Side-chain substitutions in a minibinder against ApaG

The target is ApaG, a protein from the bacterium Thalassotalea. Its site is made mostly of beta strands, together with an adjoining loop.

Target sequence: MTPSTLNTLANKIEVSVKSQFVTQIIDNNKPLFVFSYTITINNQSEQAVKLMSRYWLITDGEGEEVEVSGDGVIGEQPLIAAGASYQYSSGCHLSTPFGTMQGYYMMQTANNQSIKVTIPLFQLAQPYCVN

Starting binder sequence: DDEKIELIIALSEDIISKLSKAKKFNPADYYVAELWILAGKYAWDNGLASKKQKKKIKKAVKEWDDLVKEEEAKGRYKSLN

In silico complex, binder last:
Amino acid sequence: MTPSTLNTLANKIEVSVKSQFVTQIIDNNKPLFVFSYTITINNQSEQAVKLMSRYWLITDGEGEEVEVSGDGVIGEQPLIAAGASYQYSSGCHLSTPFGTMQGYYMMQTANNQSIKVTIPLFQLAQPYCVN
Amino acid sequence: DDEKIELIIALSEDIISKLSKAKKFNPADYYVAELWILAGKYAWDNGLASKKQKKKIKKAVKEWDDLVKEEEAKGRYKSLN
Repeated sequence: MTPSTLNTLANKIEVSVKSQFVTQIIDNNKPLFVFSYTITINNQSEQAVKLMSRYWLITDGEGEEVEVSGDGVIGEQPLIAAGASYQYSSGCHLSTPFGTMQGYYMMQTANNQSIKVTIPLFQLAQPYCVN
Repeated sequence: DDEKIELIIALSEDIISKLSKAKKFNPADYYVAELWILAGKYAWDNGLASKKQKKKIKKAVKEWDDLVKEEEAKGRYKSLN
């Protein structure tokens, strides 16, 4: 496949995210704000793609950044068939009640060519409570 | 609340099951699992969990402890706590 065709393929891999504040806990006398997120990867292309690795940039409310990367997602490197979806849930914690996540997946085509699939920036936020 | 504790339990059970079958090691996934276990212990310690929820949390903690011992023996993981 050409670079232009690979970019077209990558644009047909839709990533959507739903995040949720789970709880605030106290760990070693410090508040931790715990979030979950569910990723849905919808392969709208005509080829299967294999999710090989992920990269995350996590930014808290004070601008502190943490990078997370590694092979697979939750111990799996799923093959996502043409027209199919794959969904998983994970989580993180922040030292502040809000922040953001963004990143990308590296996926592999049937011909072992790599494509980069962007994960759109999303917010992690504790719901505001007035009272 | 009750729904959040059920979520913590479900997330714990799901990730531990997946990691026990995983062929690829990545410490970030284990730290997420530890986060859910920590949240469950916090709910237990602060009287937020029902009797049924405590039973599920205890089971998840036991399964997590077993998995961690196996991975620590391989030198691939150190627990955050």

The strands contribute target residues Gln20 to Asp27, Val34 to Ser36, Arg54, Val68 to Asp71 and Ser89 to His93, and the loop runs from Val73 to Glu76. The 81-residue binder meets them with its first two helices and the loop between those helices. All structures here are computer models, and every binding outcome is a prediction drawn from them rather than a measurement. Each mutant carries one substitution in the binder and is compared with the parent sequence, the best design up to that point.

K4I alters the first helix, where Lys4 hydrogen bonds to target Gln20 and the backbone of Phe21, and rests against Val22. The mutant scores below the parent sequence. Isoleucine keeps the Val22 contact but has no side-chain donor, and both hydrogen bonds disappear. Nonpolar contact alone apparently does not replace them.

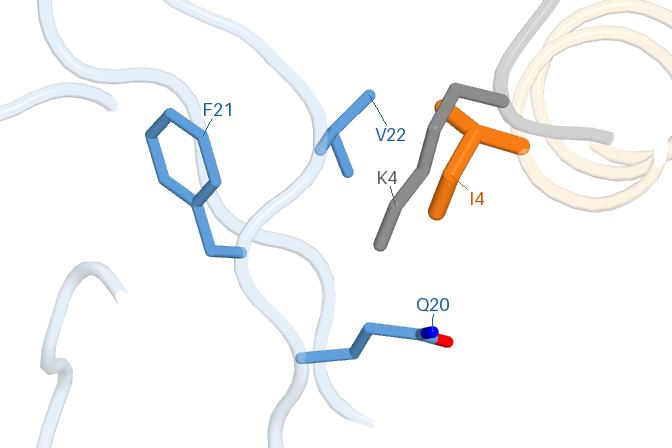
K4I beside target Gln20, Phe21 and Val22, with the old side chain in gray, the new one in orange and target residues in blue. The close-ups each come from a single predicted structure, whose polar contacts are dashed; a bond that most other predictions lack is treated as absent in the text.

L19H replaces a first-helix leucine that only grazes target Ile74 and Gly75. It scores far below the parent, and no reliable bound arrangement is found. So little contact does not explain the loss, though the leucine may support the binder's own fold in a way the more polar histidine cannot.

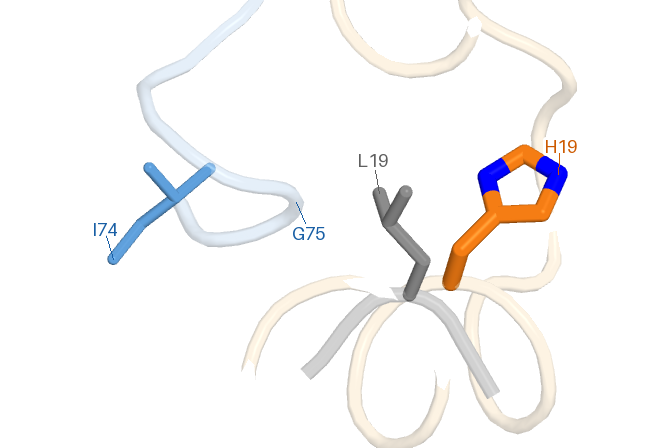
L19H with target Ile74 and Gly75.

In the second helix, Asp29 forms a salt bridge with target Arg54, hydrogen bonds to the backbone of Ile74 and Gly75, and lies against Ile74. The mutant D29S scores far below the parent. Serine hardly reaches the target loop, the binder shifts, and its Lys18, Ala22 and Lys24 lose their contacts. A carboxylate can pair with arginine and accept backbone hydrogen bonds at once, which probably fixes this part of the binder in place.

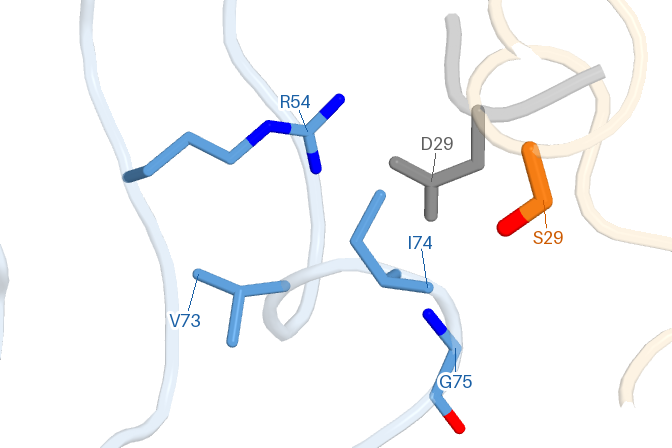
D29S with target Arg54, Val73, Ile74 and Gly75.

A39Q lengthens a second-helix residue that makes only glancing contact with target Ile25. The score falls far below the parent's. Glutamine reaches target Thr23, but binder Lys4 loses its hydrogen bond to Phe21, and two contacts from the binder's loop go as well. The likely difficulty is space, since a larger side chain can disturb the seating of a closely fitted helix.

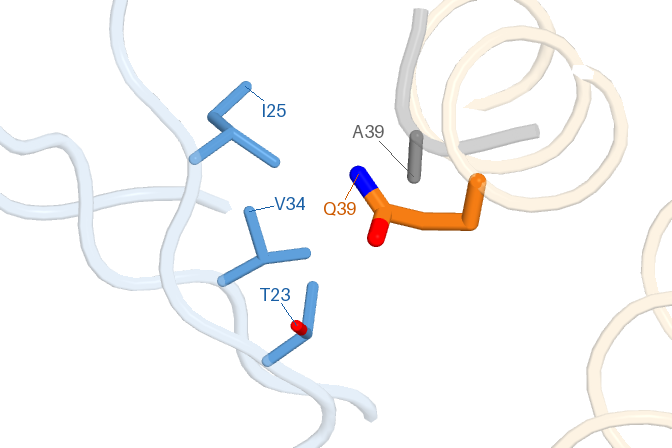
A39Q with target Thr23, Ile25 and Val34.

Ile15, in the first helix, sits against target Ile74. With I15R, the mutant scores far below the parent. Arginine still touches Ile74 and adds hydrogen bonds to target Ser90 and the backbone of Ser89, while binder Lys24, Asn26 and Leu38 lose contacts. The new bonds may not repay the cost of fitting a long, charged group into a nonpolar contact.

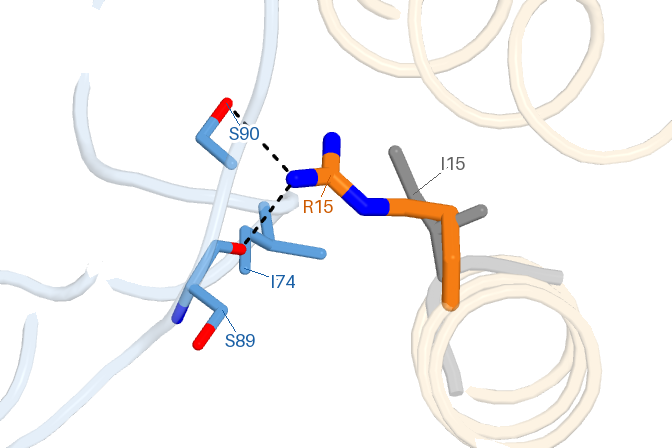
I15R with target Ile74, Ser89 and Ser90.

I15W exchanges the same isoleucine, with its Ile74 contact, for an aromatic residue. It scores below the parent, though by less than the arginine mutant. Tryptophan touches target Ile74 and Ser90 and hydrogen bonds to the Ser89 backbone, but binder Ala22, Lys24 and Asn26 lose their contacts. Both replacements loosen the binder's loop, suggesting that bulk is unwelcome at position 15, and charged bulk more so.

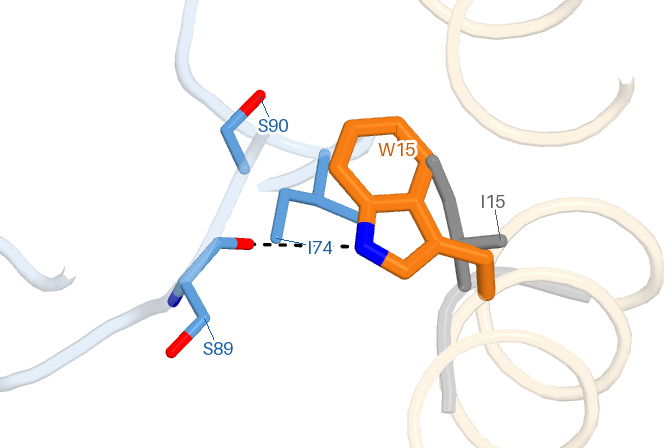
I15W with target Ile74, Ser89 and Ser90.

L38P falls within the second helix, where Leu38 leans on target Ile25 and Asp27. This mutant scores far below the parent and yields no dependable model of the complex. Proline lacks the backbone NH needed for helical hydrogen bonding, so it probably distorts the helix as well as removing the leucine's contacts.

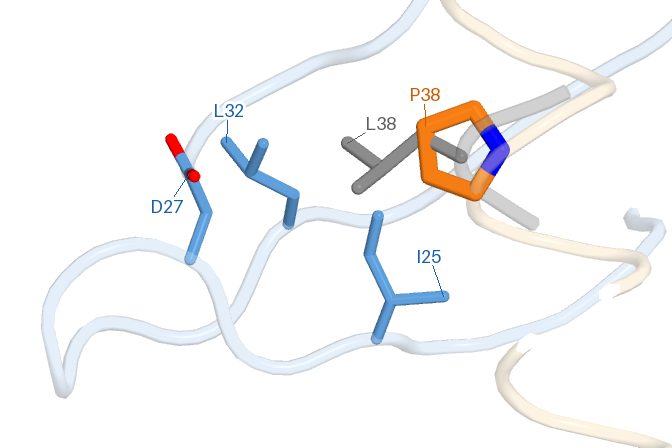
L38P with target Ile25, Asp27 and Leu32.

D29W puts a large ring in place of the aspartate that engages target Arg54 and the backbone of Ile74 and Gly75. It scores far below the parent, with the binder's placement left uncertain. Tryptophan and serine differ greatly in size, but both lack the carboxylate, which points to that group as the requirement.

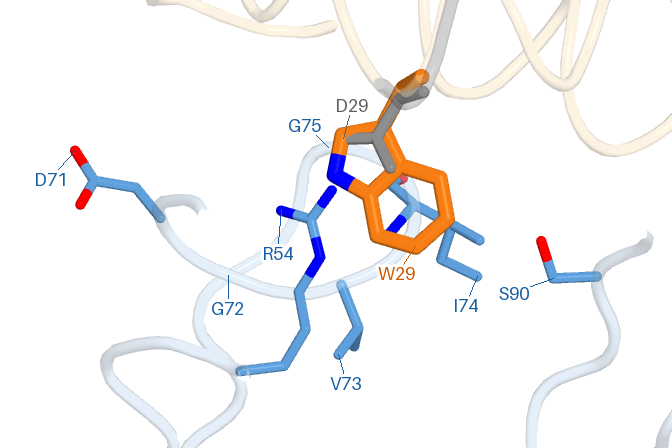
D29W with target Arg54, Asp71, Ile74 and Gly75.

Lys18, in the first helix, lies against target Ile74. The substitution K18W scores far below the parent, and no convincing complex emerges. Lysine offers a slender, flexible stem with a charged tip, and a broad, rigid indole may be unable to fit beside the target loop in the same way.

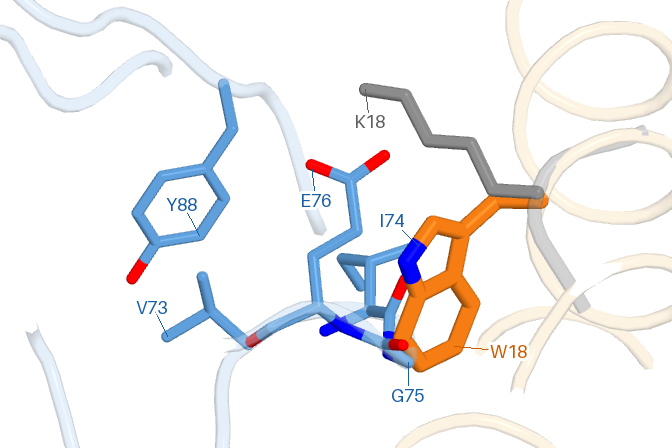
K18W laid onto the parent's pose, with target Ile74, Gly75, Glu76 and Tyr88.

Y42H changes a second-helix tyrosine that contacts target Ile25 and Ile26. The mutant scores above the parent. Histidine retains only the Ile25 contact, while binder Lys18 gains a contact with target Glu76 and Lys24 loses one with Gln77. These changes do not clearly explain the gain, although a smaller, more polar ring may sit more easily at this end of the site. Y42H is carried forward in the new parent sequence.

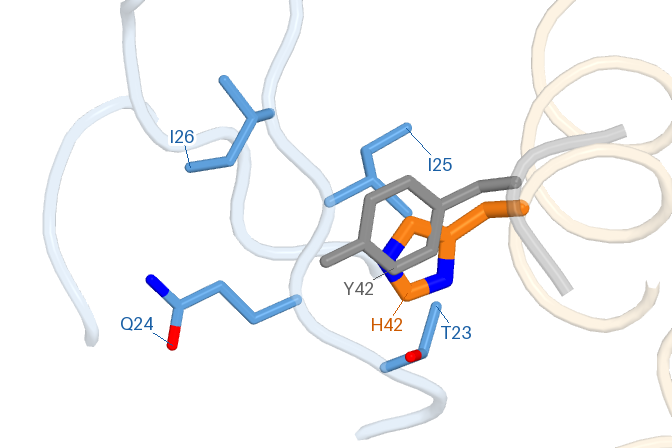
Y42H with target Thr23, Gln24, Ile25 and Ile26.

Leu35, in the second helix, nestles against target Val34, Cys92 and His93. Its isomeric replacement, L35I, scores below the parent. Isoleucine keeps Val34 and His93 but misses Cys92, and binder Asp29 loses its hydrogen bond to Ile74. The two side chains are equal in size, so shape is the likely cause: isoleucine branches nearer the backbone and fills the space differently.

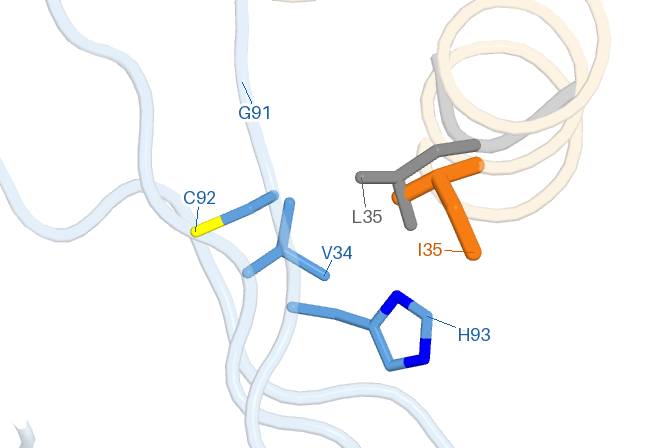
L35I with target Val34, Gly91, Cys92 and His93.

K18R substitutes the lysine that now touches both Ile74 and Glu76 of the target. It scores about level with the parent. Arginine keeps the Ile74 contact, forms a salt bridge with Glu76 and hydrogen bonds to target Tyr86. Either long, positive side chain seems to suit the position, and the extra bonds bring no predicted advantage, perhaps because water competes for them. The parent keeps its lysine.

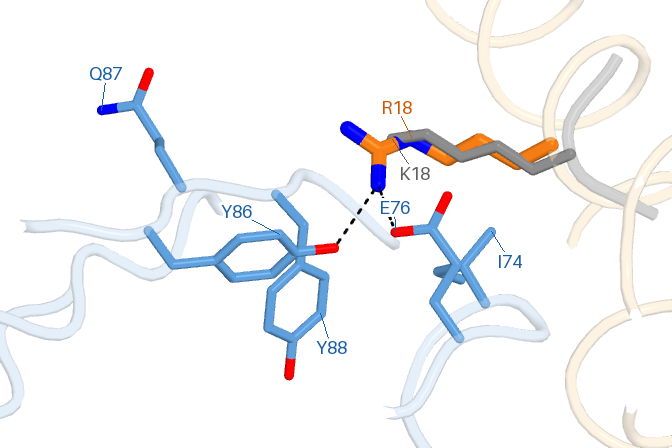
K18R with target Ile74, Glu76 and Tyr86.

K18Y replaces that lysine, between target Ile74 and Glu76, with a neutral ring. Its score is far below the parent's. Tyrosine touches Ile74 and Gly75 but not Glu76. Binder Asp29 loses both its packing and its hydrogen bond with Ile74, and Lys4 loses its bond to Gln20. With the tryptophan and arginine mutants, this suggests that position 18 needs flexibility, positive charge or both.

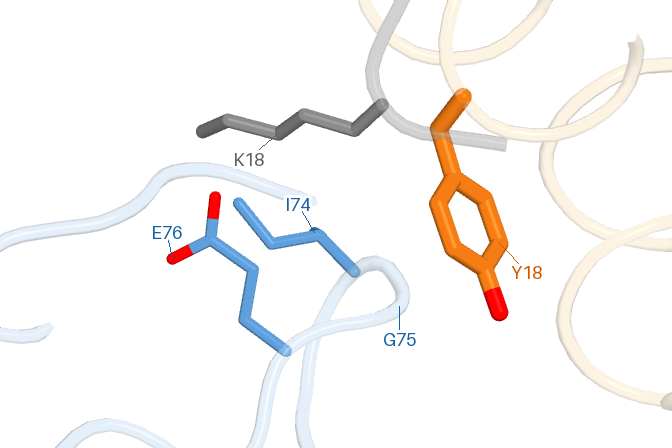
K18Y with target Ile74, Gly75 and Glu76.

A39Y enlarges the alanine that, in the current parent, just brushes target Thr23 and Ile25. The mutant scores far below the parent. Tyrosine makes contact with target Val22, Thr23 and Ile25, but binder Trp36 loses Val34, and Lys4 trades its bond to Gln20 for one to the Val22 backbone. As with glutamine, the added bulk seems to displace established interactions. A residue with little contact does not necessarily mark room to fill.

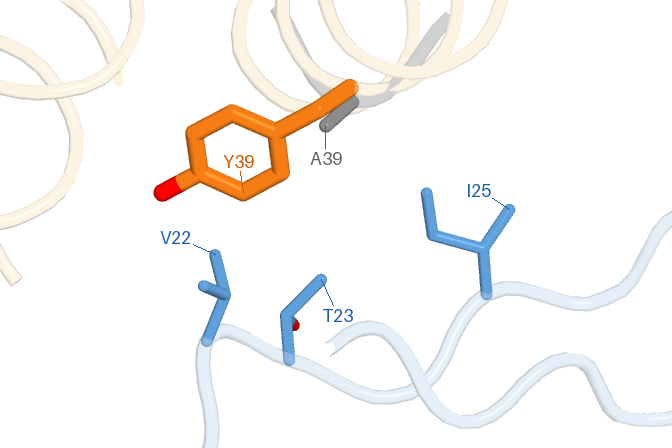
A39Y with target Val22, Thr23 and Ile25.

In the loop between the binder's helices, Asn26 touches target Gly70. The mutant N26V scores above the parent. Valine contacts both Gly70 and Asp71, and binder Trp36 gains a contact with target Val22. The asparagine shows no hydrogen bond to the target, so a compact nonpolar residue may cover this strand with less cost in shedding water. N26V joins Y42H in the parent sequence.

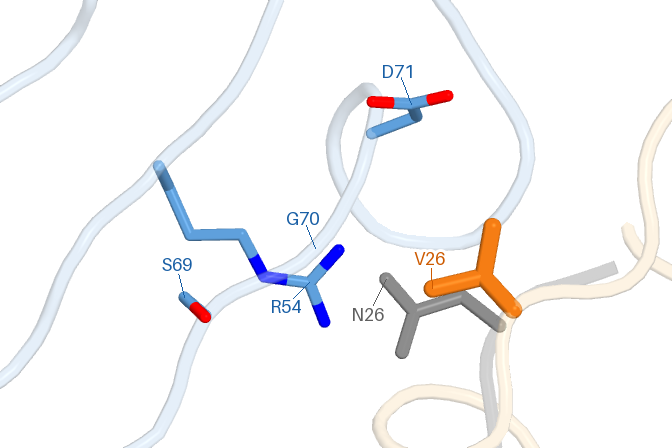
N26V with target Arg54, Ser69, Gly70 and Asp71.

D29S is now made in this doubly substituted parent, where Asp29 still engages target Arg54, Ile74 and Gly75. It scores far below the parent. Serine keeps only a hydrogen bond to the Gly75 backbone. Binder Tyr31 and His42 gain hydrogen bonds elsewhere, but Lys24 loses a salt bridge with target Asp71, and Ala22 and Val26 lose contacts. The same result in two backgrounds strengthens the inference that the carboxylate anchors this region.

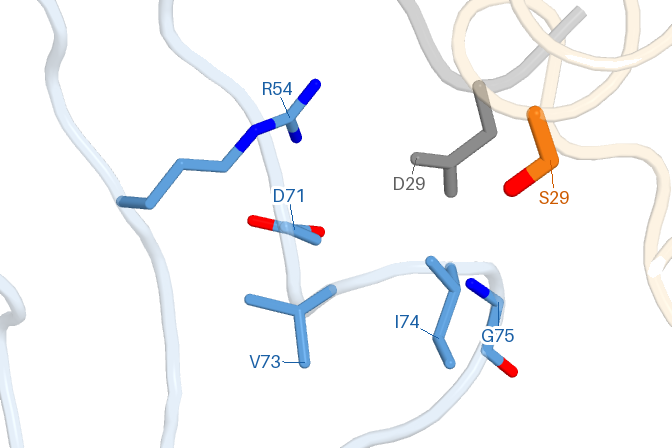
D29S with target Arg54, Asp71, Ile74 and Gly75.

The best design overall is N26V/Y42H. It scores far above the starting binder, and its interface is predicted with confidence.

Final binder sequence: DDEKIELIIALSEDIISKLSKAKKFVPADYYVAELWILAGKHAWDNGLASKKQKKKIKKAVKEWDDLVKEEEAKGRYKSLN

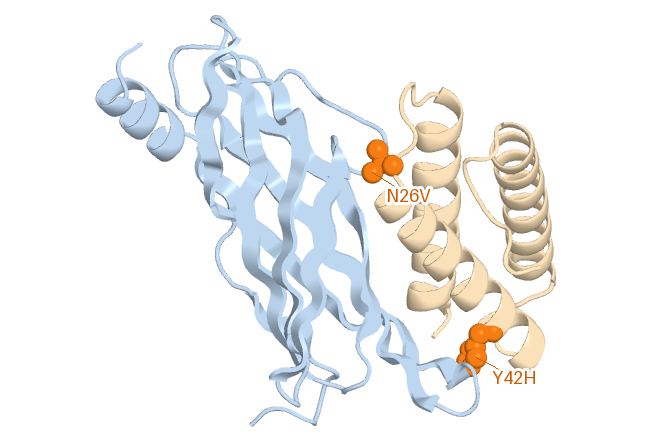
The final complex, with the target in pale blue, the binder in pale orange and the side chains that differ from the start as orange spheres.

For this target, the predictions favor an aspartate at binder position 29, facing target Arg54 and the backbone of Ile74 and Gly75. Around it they favor a compact isoleucine at 15 against target Ile74, lysine or arginine at 18 beside Glu76, and valine at 26 over Gly70 and Asp71. Along the other strands, they favor lysine at 4 for hydrogen bonds to target Gln20 and Phe21, leucine at 35 against Val34, Cys92 and His93, and histidine over tyrosine at 42 beside Ile25. Binder Trp36 also covers target Val22, Val34, Ser36 and Gly91, although no mutant tests it.

The predictions disfavor removing the carboxylate at 29, enlarging the residues at 15 or 39, placing aromatic rings at 18, exchanging Leu19 for histidine, and putting proline in place of Leu38. New contacts at the substituted position are a poor guide by themselves, because they often come at the expense of interactions elsewhere in the modeled interface.